A tryptophan on a strand, with loops of mixed charged and hydrophobic residues around it, was the landmark of this site. The target was a C-type lectin domain-containing protein from Toxicofera, and the binder a 72-residue minibinder with two helices.

Target sequence: MSQYYSLPHLIPEWLLPHEQSPGISSETCLCTRGFCGKGWVQYMNACYKVEKKPKNWNEAEMACQRYGTHAHLASIHSTEENDFIFHLMGKPLDRLNGEAYWIGGHDTFKEGTFVWTDGSRFDFQSFFPTEPNGLPGEHYLGSWYLQNGHITWNDYPIQMKFPSVCKYYLANGMYRDSTGPKQR

Starting binder: SRRERRRRLRQAIRFYEELIADLIAARARLAEEAAENGGLSEQKRIYFRWLERKLERAIERLARVRRELREA

This is the structural model for those sequences.
């Protein structure tokens, strides 16, 4: 084969290996240029979009679903995904002013048993060290963080109005079928 | 193991102590806002009731974890 097969413009310009190293990106720079629709950010096999306008939990879930039947309030399955979504919100929440963001977890079917609206397994939680307090009428997960930087989930009443994060999985369903929790 | 269980209990105590401190600070800030403004908005009243319930439960959970550590 001739030397014109050497495609340095393809290979070097093609996602330079050093910038593609695993563990580089706190935001995964490839995710910003992935296969997601306009206005969405890719992380791993999913697409995420911030909804900045505060809504109650039902309204937030429905706003996500209006993008398509597969979009829901975000499910979260790892510490890394939790961190990604927190940083995707883009500005610090005012912890002491009641600011949080909605995610897709709820226990309305059975108190203390949380599920995700997108139907994925509830295989990760961030109530470190342990469970939500199970207060009556507080069935919907919002994300918050402690002064020490730990991202923690709380159960809130549906009437709270928060910004939110929508998520859908990319069309290659193979990732959704094989993405079990590492720690299980 | 007993050592690992005790370590997890101490970690839980630190978590509840930090959570309680944050909830108390948030409540104090809301009380100041209410005094300055002659009240709170509806969203802030819902948040205030949430804070009080969360704080009460966090204190109960901390007491339980502390008892478990003493007994471990």

All structures here were computed, and each effect reflects a model's assessment of the interface rather than a measurement. Residues numbered above 72 belong to the target, and lower ones to the binder unless stated.

## Variant 1: D22L, R29H

D22L and R29H rendered the binder stickier in the prediction. On helix 1, D22 had formed a salt bridge with R95 and a hydrogen bond to the Q147 backbone, whereas leucine packed against R95 and W144. H29 kept the contact with L96 and traded a salt bridge with D94 for a hydrogen bond to N97. Covering the tryptophan may have repaid the lost charge pairs, though neither replacement was tested alone. Both were carried forward.

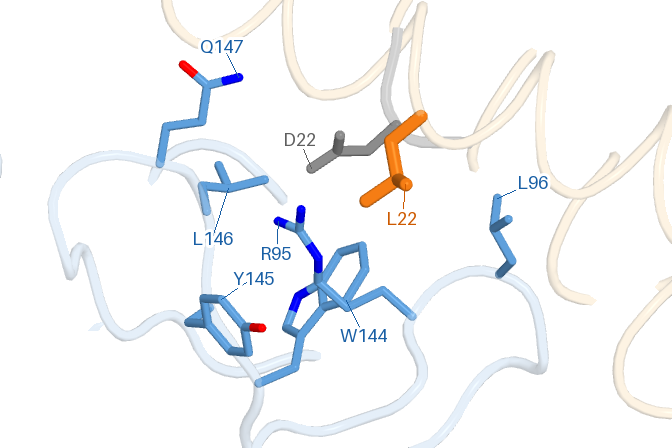
D22L beside R95, W144 and Q147, with the old side chain gray, the new one orange and target residues blue. Only one of the repeated predictions is pictured each time, with dashes for its possible hydrogen bonds; the text counts only contacts that most of the models share.

## Variant 2: Y16M, L22A, I46V

The computed call for Y16M, L22A and I46V was a large loss. M16 touched P129 and T130 instead of F128 and P129. Alanine at 22 no longer reached R95 or W144, and on helix 2, valine at 46 kept M160 but lost P157 and Q159. Shrinking two hydrophobic side chains probably left too little surface buried.

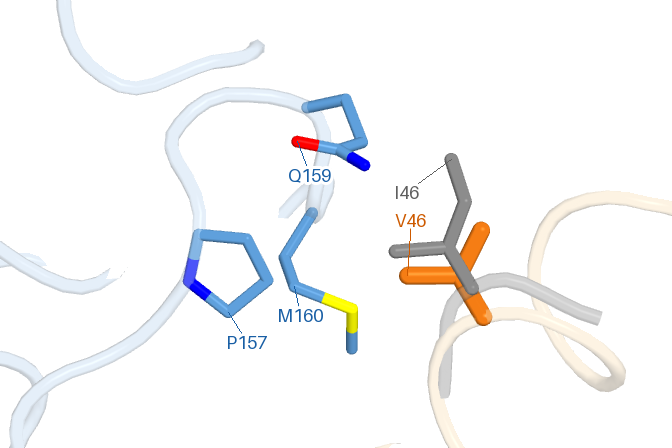
I46V with P157, Q159 and M160.

## Variant 3: A12D, K54I

With A12D and K54I, predicted association deteriorated sharply. The model could not place this binder reliably. Previously, A12 had rested on F128, while K54 on helix 2 had paired with D155 and hydrogen bonded to N133 and the E131 backbone. Aspartate is a poor partner for an aromatic face, and isoleucine can make none of the lysine's polar links, so either could have been responsible.

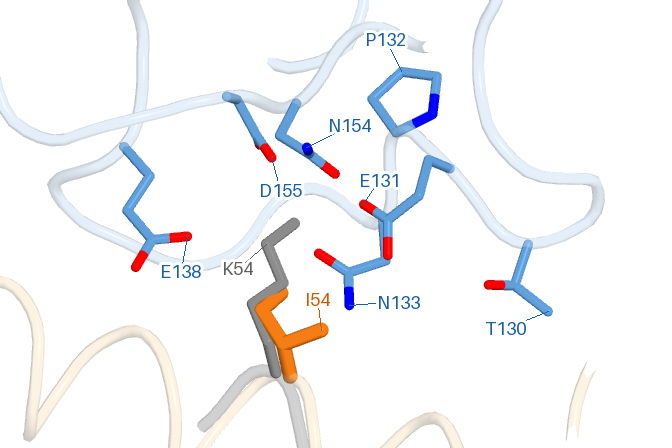
K54I with E131, N133, E138 and D155.

## Variant 4: R8N, W50M

Relative to the best design so far, R8N and W50M made a much poorer predicted binder. Position 8 had no stable contact either way. W50 had lain against N154 and Y156 and hydrogen bonded to the D155 backbone. Methionine kept only Y156, and the binder shifted. Loss of the broad ring and its NH donor was the likelier cause.

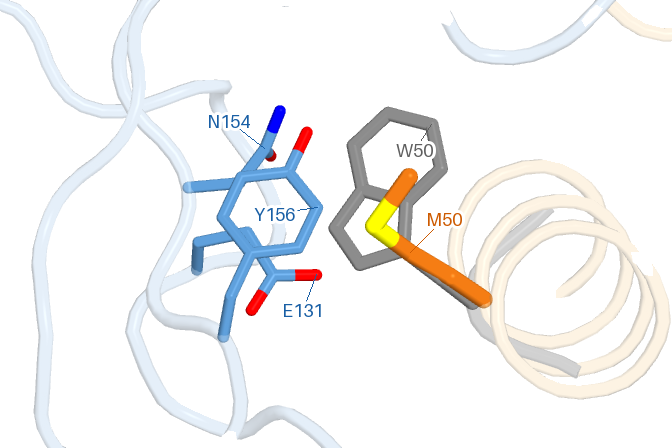
W50M with E131, N154 and Y156, the old binder overlaid on the new pose.

## Variant 5: A12N, E18P, L22K

A12N, E18P and L22K left the binder far less sticky in the model, with no trustworthy placement. The old residues had touched F128, Q147 and the R95/W144 pair, respectively. Proline tends to break a helix, and lysine at 22 would bring a positive charge next to R95, both plausible liabilities.

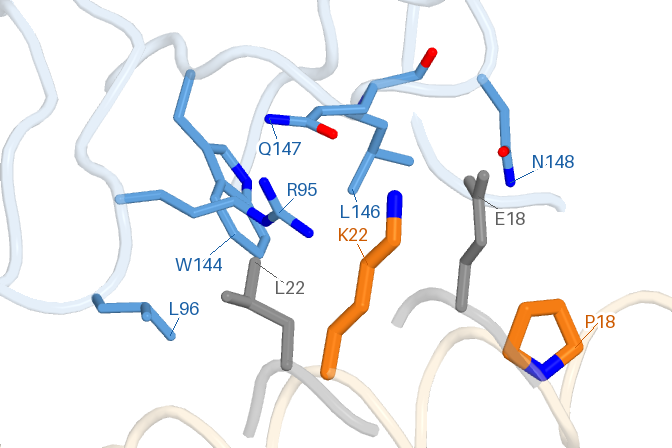
L22K and E18P with R95, W144 and Q147.

## Variant 6: Y16T, E18S, L22Y

For Y16T, E18S and L22Y, the prediction was a heavy loss. T16 gave up F128 and P129, and S18 lost Q147, only grazing L146 and N148. Y22 still packed against R95 and W144 and added a hydrogen bond to the R95 backbone. The two shortened side chains therefore looked more suspect than the tyrosine.

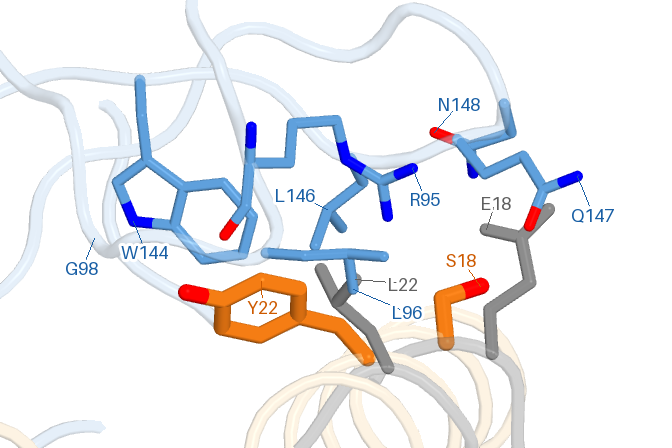
L22Y and E18S with R95, W144, L146 and N148.

## Variant 7: F15L, E18R, K54R

Modelled association fell steeply with F15L, E18R and K54R. The binder moved, and position 15 left F128, P129 and H150 for the target's own L15. R18 lost Q147 and just brushed N148. R54 lost N133 but formed salt bridges with E131, E138 and D155. A positive charge seemed to suit that acidic cluster, yet the extra bridges did not rescue the combination.

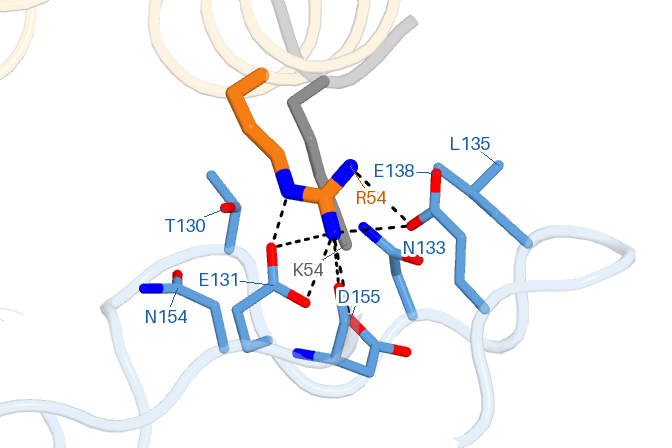
K54R with E131, E138 and D155.

## Variant 8: A25R, K54I

Against the best design so far, A25R and K54I gave a far weaker predicted binder. No dependable complex emerged. A25 had only skimmed L96, and an arginine there might have been repelled by nearby R95. Isoleucine again removed the amine that had linked position 54 to E131, N133 and D155, making it the common suspect with variant 3.

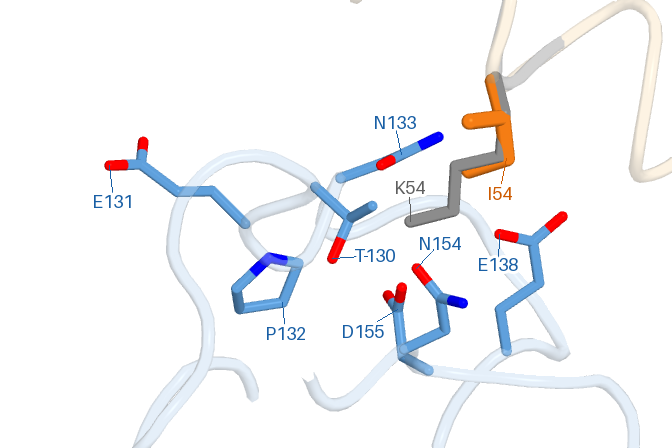
K54I with E131, N133 and D155, the variant overlaid on the earlier design's pose.

## Variant 9: E4A, F15V, L23Y

E4A, F15V and L23Y made the binder stickier by the model's estimate. Position 4 stayed clear of the target. V15 kept F128 and P129 and exchanged H150 for L146, while Y23 just reached W144, where leucine had made no lasting contact. Elsewhere, Q11 met F128 as A12 and Y16 left it, and Y47 gained a hydrogen bond to the L96 backbone. These modest changes did not clearly explain the gain. All three replacements were kept.

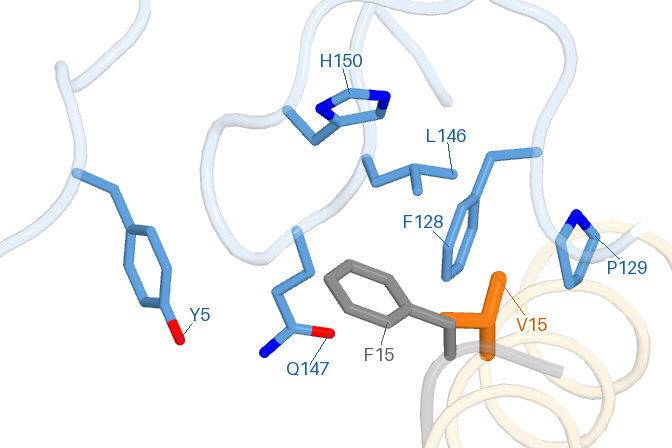
F15V with F128, P129, L146 and H150.

## Variant 10: Y16L, A25E, R53M

The predicted verdict on Y16L, A25E and R53M was a loss. L16 touched T130 but lacked the tyrosine's hydrogen bond to it and its contact with P129. E25 packed against L96 more fully than alanine had. On helix 2, M53 leaned on L135 in place of the salt bridge to E138. The lost polar links may have outweighed the new packing.

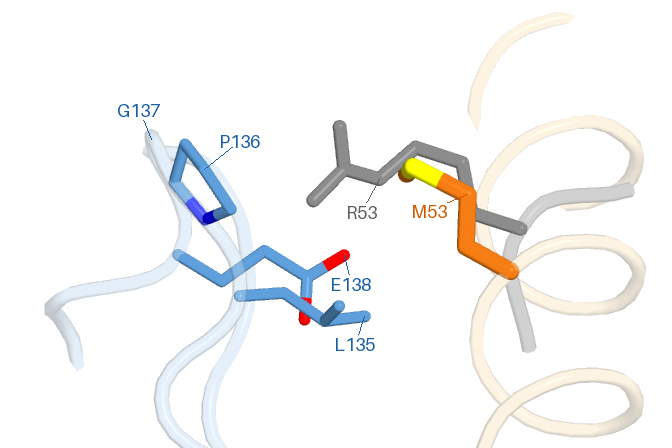
R53M with L135 and E138.

## Variant 11: E18K, Y47S, R53H

With E18K, Y47S and R53H, computed association deteriorated badly, and the binder's position became uncertain. E18 had by now paired with R95, which lysine would tend to repel. Y47 had covered N97 and G98 and hydrogen bonded to that loop's backbone, a reach serine lacks. Mostly neutral histidine was also an unlikely substitute for R53 opposite E138.

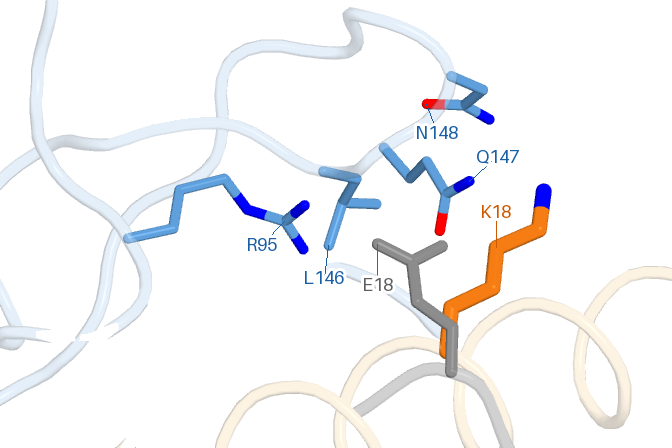
E18K with R95 and Q147, the variant overlaid on the earlier design's pose.

## Variant 12: L19N, E68A

Compared with the best design so far, L19N and E68A produced a poorer predicted binder. L19 on helix 1 had packed against W144 and L146. Asparagine instead touched F128 and hydrogen bonded to T130 and the P129 backbone, while Q11 and V15 lost F128. The new bonds may not have repaid the lost packing in this setting, although E68A, away from the interface, could also have mattered.

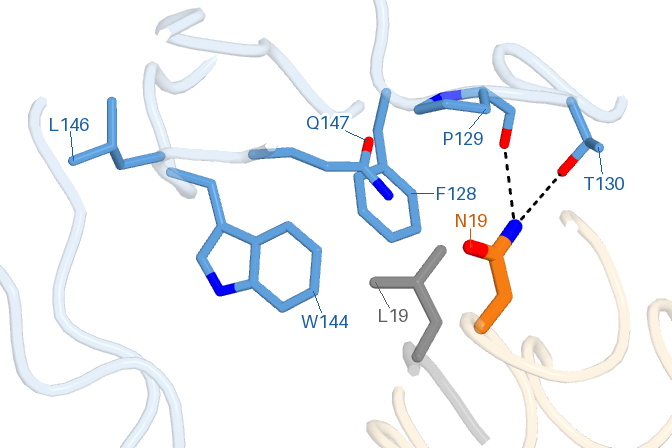
L19N with F128, P129, T130, W144 and L146.

## Variant 13: H29M, Y47L, R57N

H29M, Y47L and R57N rendered the binder much less sticky in the calculation. M29 kept L96 but lost the hydrogen bond to N97. L47 touched G98 and M160 but lost N97 and the tyrosine's bonds to the L96 and G98 backbone. N57 gained a hydrogen bond to N133, where arginine had merely brushed P136. The result suggested that the loop around N97 needed polar partners as well as packing.

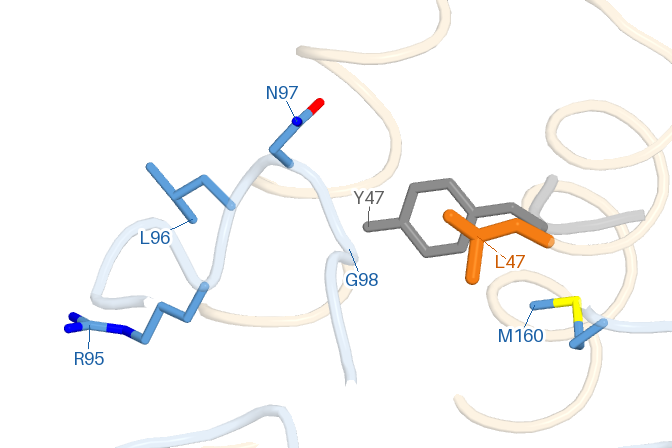
Y47L with L96, N97, G98 and M160.

## Variant 14: L19N, A25E, A58Q

The computed call for L19N, A25E and A58Q was a gain. N19 again left W144 and L146 for F128, P129 and T130. E25 packed against L96 and formed a salt bridge with R95. On helix 2, Q58 hydrogen bonded to T130 and E131, which alanine had not reached.

L19N and A25E had each appeared in a losing variant, so context seemed to matter. N19 and Q58 may have worked together by holding T130 from both helices, but no variant isolated that. All three were carried forward.

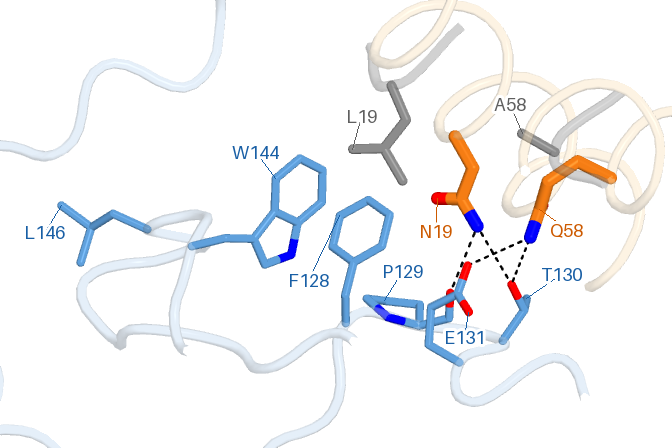
L19N and A58Q with F128, P129, T130 and E131.

## Variant 15: Y47I, K54H, R61N

Predicted association worsened greatly with Y47I, K54H and R61N, and no reliable arrangement was found. Y47 had hydrogen bonded to the R95 backbone, and R61 to the backbone of T130 and N133. K54 had bridged E131, E138 and D155 while bonding to N133 and N154. Isoleucine has no hydroxyl, and histidine and asparagine are shorter and largely uncharged, so several anchors probably went at once.

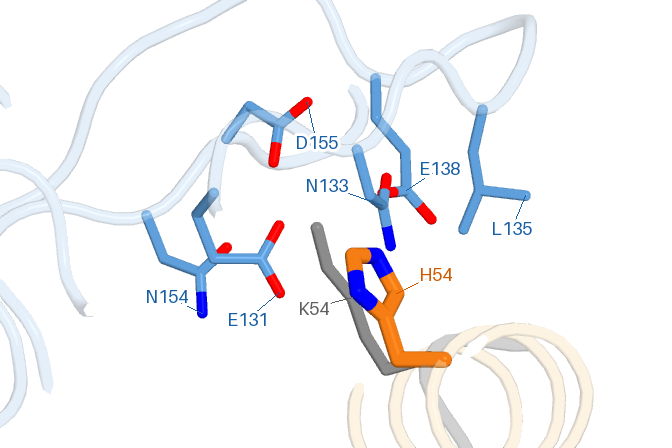
K54H with E131, E138 and D155, the variant overlaid on the earlier design's pose.

## Variant 16: E33R, I46K, K54I

Next to the best design so far, E33R, I46K and K54I made a far poorer predicted binder. Its placement was unresolved. E33 had only grazed N97, but I46 had packed against Q159 and M160, where a charge would be awkward. Isoleucine at 54 would again leave the acidic cluster without the lysine's counter-charge.

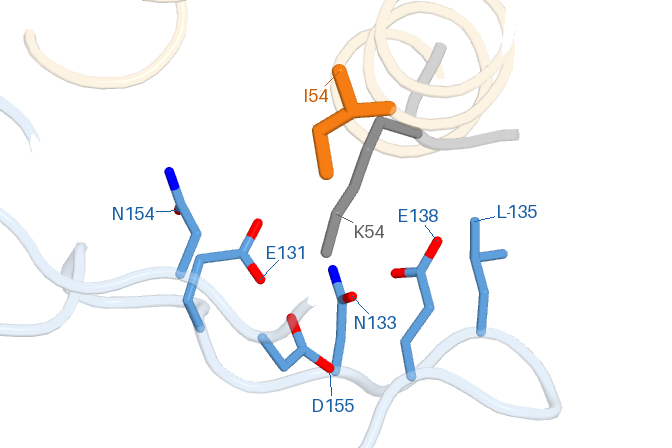
K54I with E131, E138 and D155.

## What the target wanted

Variant 14 was the best overall, with a confidently modelled interface and far better predicted binding than the start. It carried E4A, F15V, L19N, D22L, L23Y, A25E, R29H and A58Q.

Final binder: SRRARRRRLRQAIRVYEENIALYIEARAHLAEEAAENGGLSEQKRIYFRWLERKLERQIERLARVRRELREA

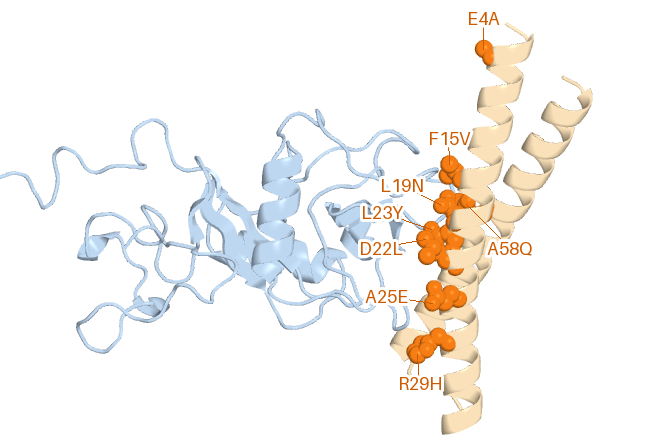
The final complex, with the target pale blue, the binder pale orange and side chains that differ from the start as orange spheres.

On helix 1, the predictions favored leucine at 22 against R95 and F128, and tyrosine at 23, which ended up on F128 and W144 with hydrogen bonds to E131 and N154. Y16 stayed against T130, while glutamate at 25 and histidine at 29 complemented R95, L96 and N97. Asparagine at 19 was favored only in the company of E25 and Q58.

On helix 2, they favored keeping hydrophobic I46 by M160, Y47 on the loop around N97, and W50 over the strand residues N154 and Y156. The acidic cluster of E131, E138 and D155 was best met by K54, with R53 beside it, while Q58 and R61 donated hydrogen bonds to the loop from T130 to N133.

Since replacements always came in groups, these preferences were inferences. The predictions argued against removing the charge at 54, shrinking the aromatics at 16, 47 and 50, placing positive charges near R95, and putting proline in the middle of a helix.